# Substitutions in a minibinder against an anti-sigma regulatory factor

The target is an anti-sigma regulatory factor (Ser/Thr protein kinase) from Nonomuraea.

Target sequence: MGLLKVDFDESCLVRTRHAVLACARAQGVTGERLGDFLSAVNECLVNAVEHGGGRGRLRLWREDGPEGGRLVCEIADDGDGIPVEVLKRESLPAASAPGGRGIWLMRRLSDEVVFLTGPAGTTVRIALKLPAQAGAARTR

Starting binder sequence: MSLGEQARHLIEAAYELARIQLLLFERKANAKEAEEMAREFKRQFSLDSPTVRRQLRVLREDIERAKRREAAE

Structure prediction before any mutation:
């Protein structure tokens, strides 16, 4: 079930990313799907460092269900939170606008993303559906 | 450039940078090769978006770690 649990700061971002990649690959995520997941996770990690007080907590786990498996990554920080107006945007914000494009990208590259945010910090949950196969390689 | 084109370019940039990161992670490219790929990326993609610049910074962090690893080998 649980695949990874890491406390991180700026000094260990590369190691944290690599641990996430190793776990995701072990679950059969490859190719463009692995790249999508990495891009979404990178945006979350950088947000925790740049806007979340410089550190955070990452959990990675696999969920199994009637529609197949899901890989779930949760990244939490104790920063000031994400302004609601940034989260409410549904279209790509202008390149010059502060914030927002990273969140748009997370939503575009993930099968599911949830933000729980407020003055005590932010938790971002990213999920990736694992493809069902005819009894084989479901996590590839 | 329209917003649709900007959206497509942002996604394509994220894909290419992640691809380079994966090549480094899997040891299918060394640090020097990844640096050249990053230079080529800068020629092909707009860096106007802070999101793209941040993603490129993430790649450069991976490259610098790879350089140190290779120097120790």
């Amino acid at each position: 079930m649980g695949l990874l649990k890491v406390d991180f700061d700026e000094s260990c971002l590369v190691r944290t990313r690599h641990a996430v990649l190793a776990c995701a690959r072990a679950q059969g995520v490859t190719g463009e799907r692995l790249g999508d997941f990495l891009s979404a996770v990178n945006e979350c990690l950088v947000n925790a460092v740049e806007h979340g007080g410089g550190r955070g907590r990452l959990r990675l786990w696999r969920e199994d269900g009637p529609e197949g498996g899901r890989l779930v990554c949760e990244i939490a920080d104790d920063g000031d939170g994400i302004p609601v107006e940034v989260l409410k945007r549904e279209s790509l914000p202008a390149a010059s606008a502060p914030g927002g494009r990273g969140i748009w990208l997370m939503r575009r590259l993930s099968d599911e993303v949830v933000f729980l945010t407020g003055p005590a910090g932010t938790t971002v949950r990213i999920a990736l559906k694992l493809p069902a196969q005819a009894g084989a390689a479901r996590t590839r | 450039m329209s917003l649709g084109e900007q959206a497509r370019h942002l996604i394509e940039a994220a894909y290419e940078l992640a691809r380079i990161q994966l090549l480094l992670f899997e040891r299918k490219a060394n640090a020097k090769e990844a640096e050249e790929m990053a230079r080529e990326f800068k020629r092909q993609f707009s860096l106007d978006s802070p999101t793209v610049r941040r993603q490129l910074r993430v790649l450069r962090e991976d490259i610098e770690r790879a350089k140190r690893r290779e120097a120790a080998e």

All structures and binding effects described here come from computation, not from measurement.

## 1. Val58→Ala

Q: The starting design is the first baseline. In its helix 3, Val58 rests against target Arg17 and hydrogen-bonds to it through the backbone. Is Val58→Ala beneficial, detrimental, or neutral?

A: Detrimental, the prediction says, so the baseline stands. No reliable bound structure emerges, but alanine may be too small to preserve the packing.

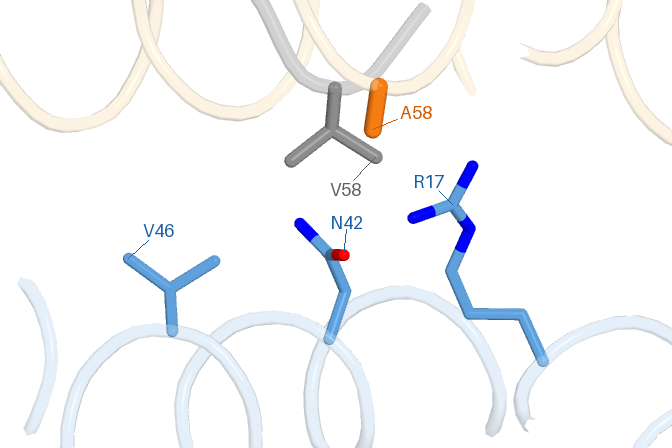
Val58→Ala beside target Arg17, Asn42 and Val46, with the old side chain gray, the new one orange and target residues blue. Here and below, any dashes link polar atoms that lie close in one sampled model; the text counts only contacts that most of the models share.

## 2. Ala18→Thr

Q: Ala18, in binder helix 1, lies against target Gly35. Does Ala18→Thr damage binding?

A: It does; predicted binding suffers greatly, and alanine stays. The new contacts are uncertain. Glycine lets a neighboring helix approach closely, probably leaving no room for branched threonine.

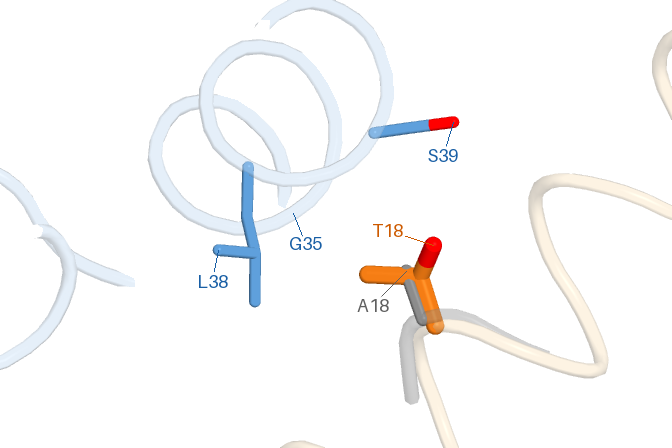
Ala18→Thr with target Gly35, Leu38 and Ser39.

## 3. Asp48→Val

Q: Asp48, in a binder loop, only grazes target Ala95. What is your verdict on Asp48→Val: a help, a hindrance, or neither?

A: A hindrance to predicted binding, so aspartate stays. The design cannot be placed confidently, and the faint original contact does not explain the loss.

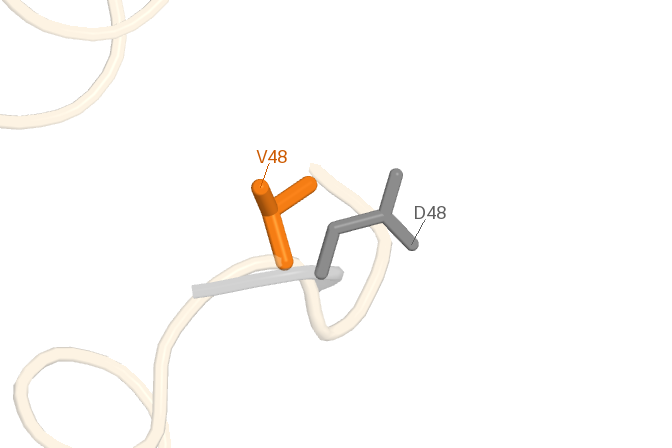
Asp48→Val, with no target residue near enough to draw.

## 4. Ala7→Leu

Q: Ala7, in binder helix 1, touches target Trp104. Is Ala7→Leu worth synthesizing if the goal is tighter binding?

A: No, it is predicted to bind far worse and is dropped. Its geometry is unresolved, but leucine may overfill the space beside the tryptophan ring.

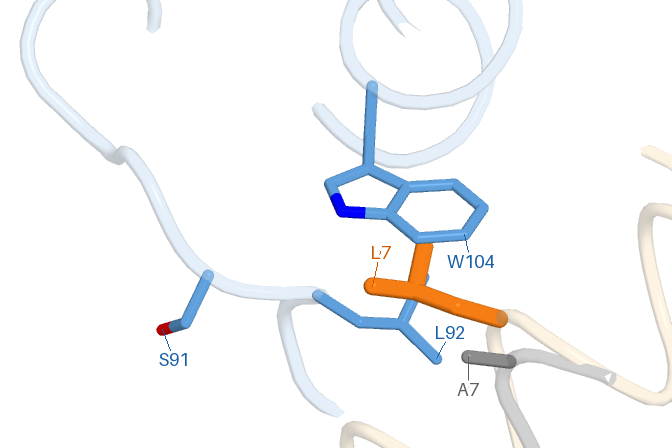
Ala7→Leu overlaid on the baseline pose, near target Ser91, Leu92 and Trp104.

## 5. Ala18→Tyr

Q: Binder Ala18 meets target Gly35 with only a methyl group for a side chain. Does Ala18→Tyr strengthen or weaken the complex?

A: It greatly weakens the modelled complex, and alanine stays. There is no dependable pose, but the similar result with threonine suggests that this site cannot accept extra bulk.

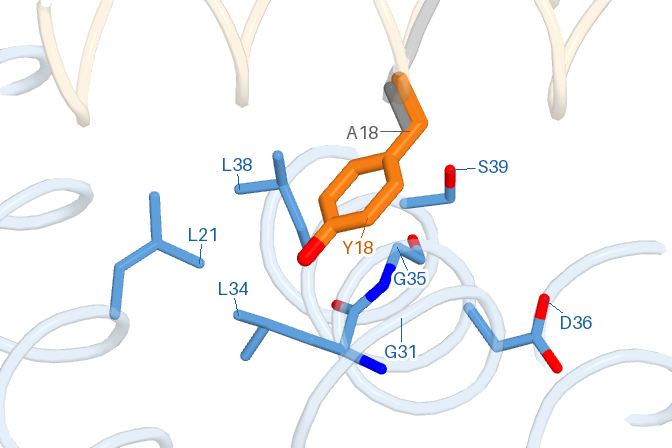
Ala18→Tyr overlaid on the baseline pose, amid target residues including Leu34, Gly35 and Leu38.

## 6. Tyr15→Phe

Q: Tyr15, in binder helix 1, leans on target Asp36. Which label fits Tyr15→Phe: beneficial, detrimental, or neutral?

A: Detrimental, by a large predicted margin, so the baseline holds. The new contacts are unknown. Removing the hydroxyl leaves a nonpolar ring, plausibly a poor partner for an acidic surface.

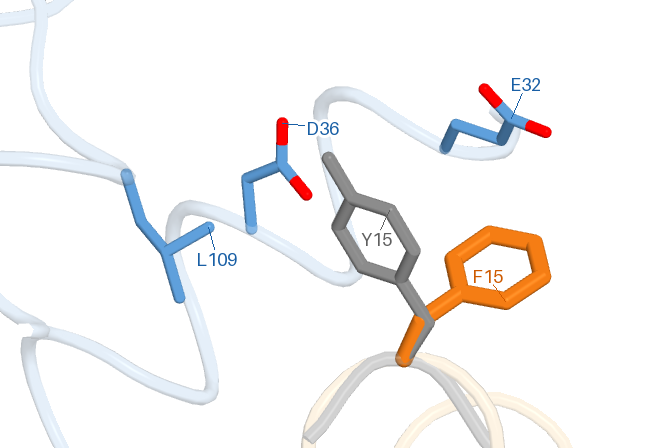
Tyr15→Phe overlaid on the baseline pose, near target Glu32, Asp36 and Leu109.

## 7. Leu22→Arg

Q: Leu22, in binder helix 1, nestles among target Leu21, Leu34 and Leu38. Does Leu22→Arg damage binding?

A: It does; computed binding suffers badly, and leucine stays. Although no clear binding mode emerges, burying a charge among leucines is probably costly.

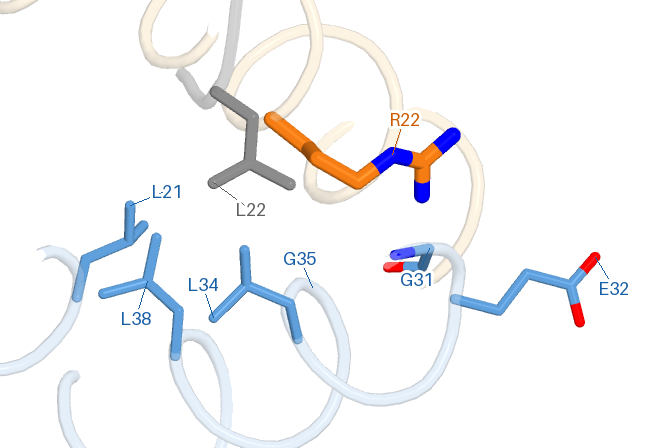
Leu22→Arg with target residues including Leu21, Leu34 and Leu38.

## 8. Leu10→Lys

Q: Leu10, in binder helix 1, contacts target Trp104 and Leu105. Is Leu10→Lys a help, a hindrance, or neither?

A: A major hindrance in the prediction, so it is set aside. Where lysine sits is uncertain, but its charged tip likely suits this hydrophobic patch poorly.

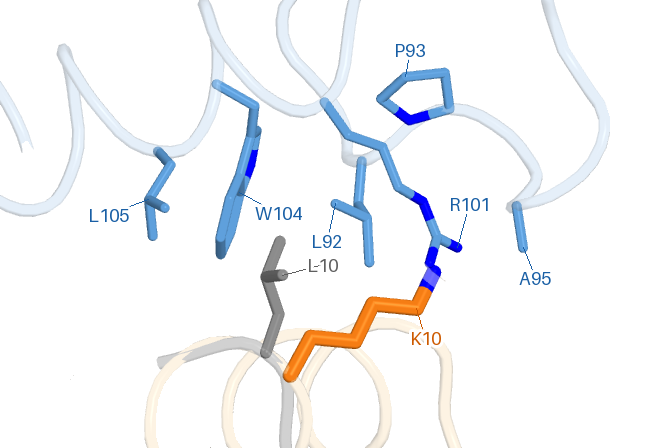
Leu10→Lys overlaid on the baseline pose, near target residues including Arg101, Trp104 and Leu105.

## 9. Pro50→Ile

Q: Pro50, at the start of binder helix 3, brushes target Ala95. Is Pro50→Ile worth making for tighter binding?

A: No, it is expected to bind far worse, and proline stays. The design has no trustworthy pose, and so light a contact explains little. Proline may instead help shape the turn into the helix.

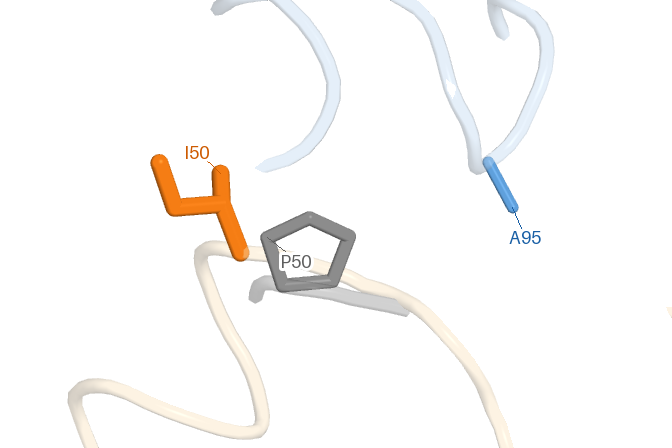
Pro50→Ile overlaid on the baseline pose, beside target Ala95.

## 10. Arg65→Val

Q: Arg65, in binder helix 3, touches target Val14 and Arg15, with the two arginine charges close together. Does Arg65→Val strengthen or weaken the complex?

A: It greatly strengthens the predicted complex, and this design becomes the baseline. Valine keeps the contact with target Val14, and the gain probably comes from ending the repulsion between positive charges. Elsewhere, binder Leu10 and Thr51 now pack against target Arg101, while binder Ala14 loses touch with target Leu105.

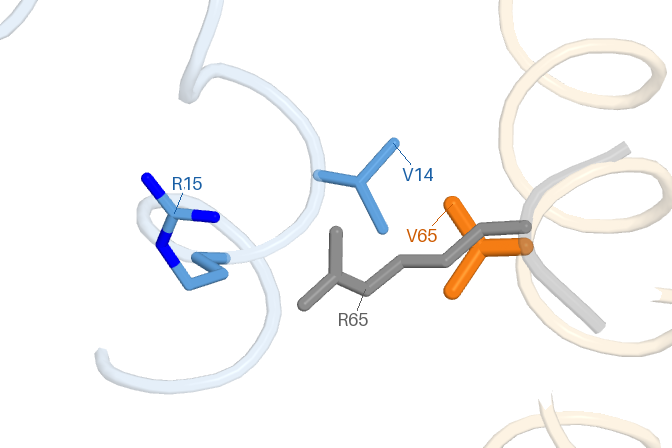
Arg65→Val with target Val14 and Arg15.

## 11. Val58→Ile

Q: In this baseline, binder Val58 makes a backbone hydrogen bond to target Arg17. Is Val58→Ile beneficial, detrimental, or neutral?

A: About neutral in the prediction, so valine stays. Isoleucine keeps the bond and packs against target Arg17, Asn42 and Val46, while binder Ala14 regains target Leu105. Given the earlier loss with alanine, valine seems to supply enough bulk already, and further contacts add little.

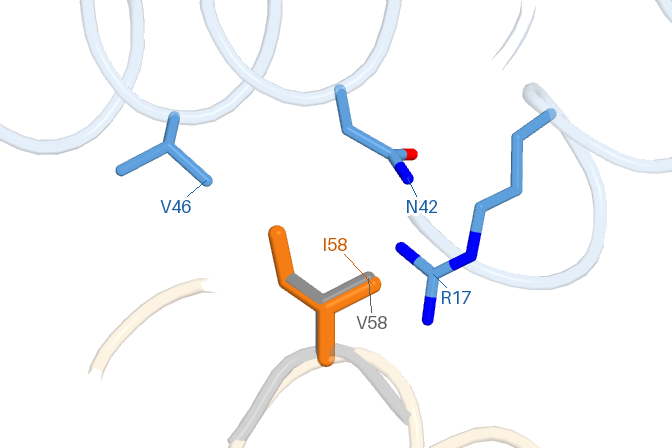
Val58→Ile with target Arg17, Asn42 and Val46.

## 12. Gln21→Lys

Q: Gln21, in binder helix 1, rests on target Leu38 and hydrogen-bonds to target Asn42. Does Gln21→Lys damage binding?

A: It does; predicted binding suffers severely, and glutamine stays. Lysine still touches Leu38 but loses the hydrogen bond. The amide pairing likely matters, though the added charge may also hurt.

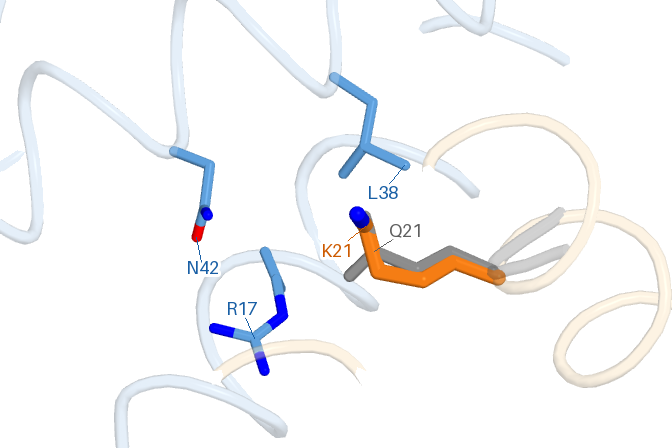
Gln21→Lys with target Arg17, Leu38 and Asn42.

## 13. Ser49→Asp

Q: Ser49, in a binder loop, makes only glancing contact with target Ala95 and Arg101. What is your verdict on Ser49→Asp: a help, a hindrance, or neither?

A: A help to predicted binding, and it joins Val65 in the baseline. Aspartate packs against target Arg101 and forms a salt bridge with it, the likely source of the gain. Binder Leu10 and Thr51 stop packing against that arginine, binder Ala14 recovers target Leu105, and binder Gln55 gains a hydrogen bond to the backbone of target Ser39.

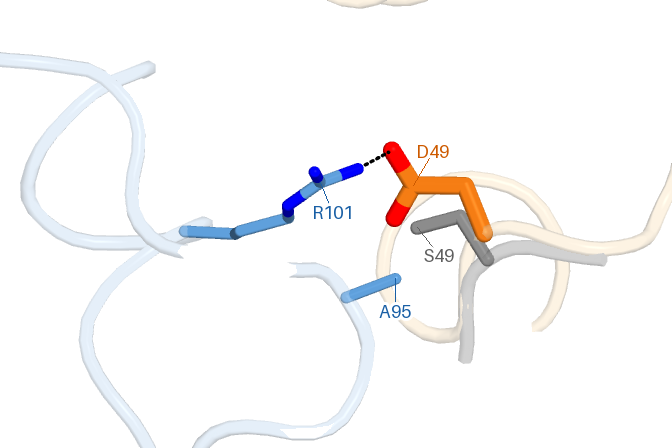
Ser49→Asp with target Ala95 and Arg101.

## 14. Tyr15→Arg

Q: Binder Tyr15 has no consistent target contact in the current baseline. Is Tyr15→Arg worth synthesizing for tighter binding?

A: Yes, likely worth it: computed binding improves, and the substitution enters the baseline. Arginine lies along target Glu32 and forms salt bridges with Glu32 and Asp36, while binder Arg54 gains packing against target Glu43. Together with the phenylalanine result, this suggests that the acidic patch prefers a polar partner, especially a positive one.

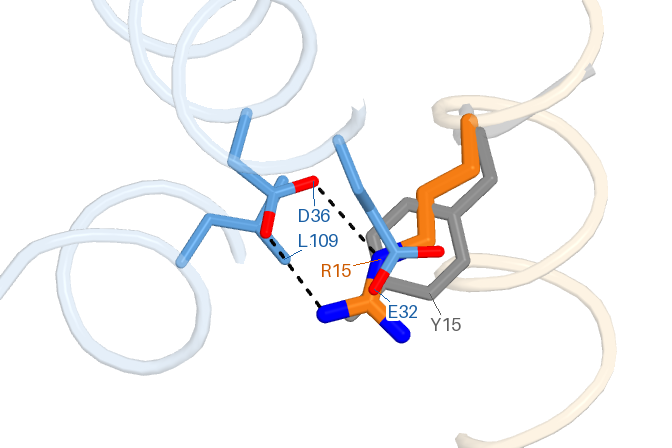
Tyr15→Arg with target Glu32, Asp36 and Leu109.

## 15. Arg57→Gly

Q: Arg57, in binder helix 3, forms a salt bridge with target Glu50. Does Arg57→Gly strengthen or weaken the complex?

A: It does neither; predicted binding is about the same, and the baseline holds. Glycine makes no lasting target contact, and binder Arg54 loses its packing against target Glu43. The Glu50 bridge apparently contributes little, as is common when water competes for the charges.

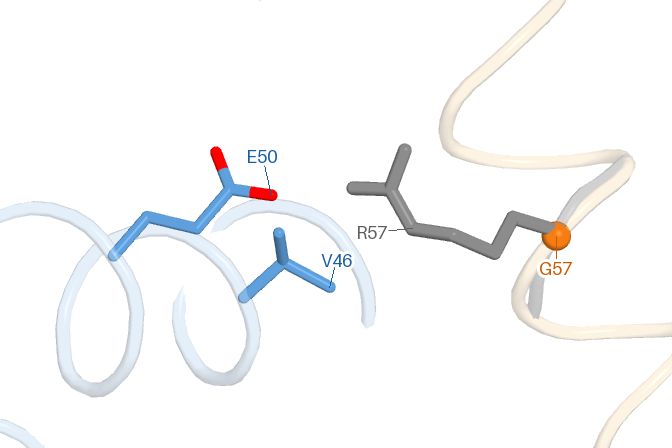
Arg57→Gly with target Val46 and Glu50.

## 16. Arg57→Pro

Q: Binder Arg57 still pairs with target Glu50 in the baseline. Which label fits Arg57→Pro: beneficial, detrimental, or neutral?

A: Detrimental, as modelled, so arginine stays. Proline has no stable target contact. Binder Arg54 picks up the bridge to target Glu50 but stops packing against target Glu43 and Val46, and binder Pro50 replaces Asp49 in packing against target Arg101. Since glycine also removes the Arg57 bridge without a clear cost, proline probably hurts by distorting the helix.

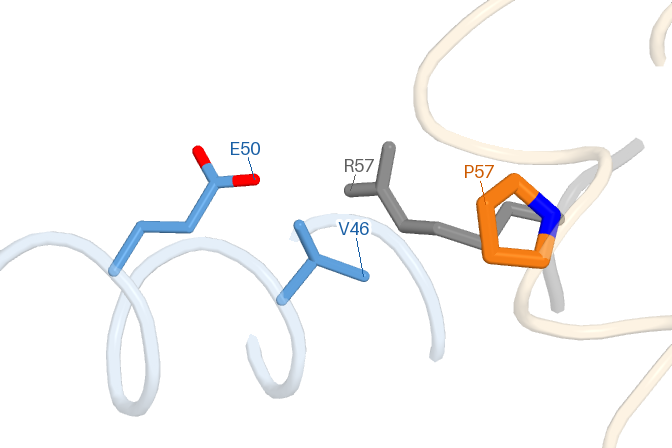
Arg57→Pro with target Val46 and Glu50.

## What this target wants from a binder

The best design comes from design 14 and carries Tyr15→Arg/Ser49→Asp/Arg65→Val. It is predicted to bind far better than the start, with a confidently modelled interface.

Final binder sequence: MSLGEQARHLIEAARELARIQLLLFERKANAKEAEEMAREFKRQFSLDDPTVRRQLRVLREDIEVAKRREAAE

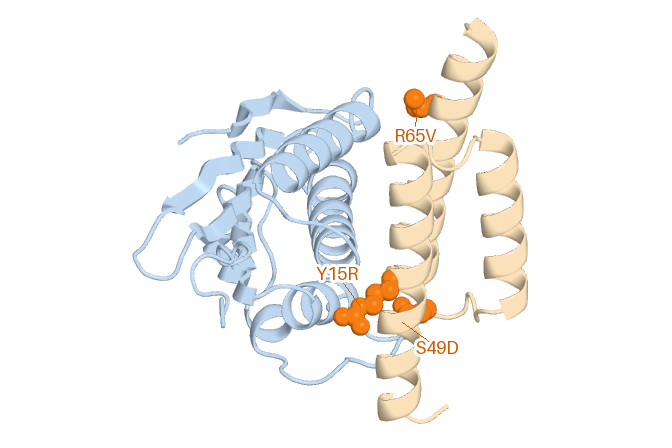
The final complex, with the target pale blue, the binder pale orange and the Tyr15→Arg/Ser49→Asp/Arg65→Val side chains as orange spheres.

Along binder helix 1, the predictions favor a close, largely hydrophobic fit: small Ala7 and Ala18 against target Trp104 and Gly35, and Leu10 and Leu22 on the nonpolar patches. They also favor an amide at binder position 21 to pair with target Asn42. In helix 3, valine or isoleucine suits position 58. Binder Phe25, Arg54, Gln55, Glu61 and Asp62 also line the interface, but their importance is untested.

Around this core, the predictions favor matching the local charge: arginine at binder position 15 for target Glu32 and Asp36, aspartate at 49 for target Arg101, and uncharged valine at 65 near target Val14 and Arg15.

They disfavor bulk at binder positions 7 and 18, positive charge at 10, 21, 22 and 65, phenylalanine at 15, alanine at 58 and proline at 57. Binder Asp48 and Pro50 also appear worth keeping, despite making so little contact with the target.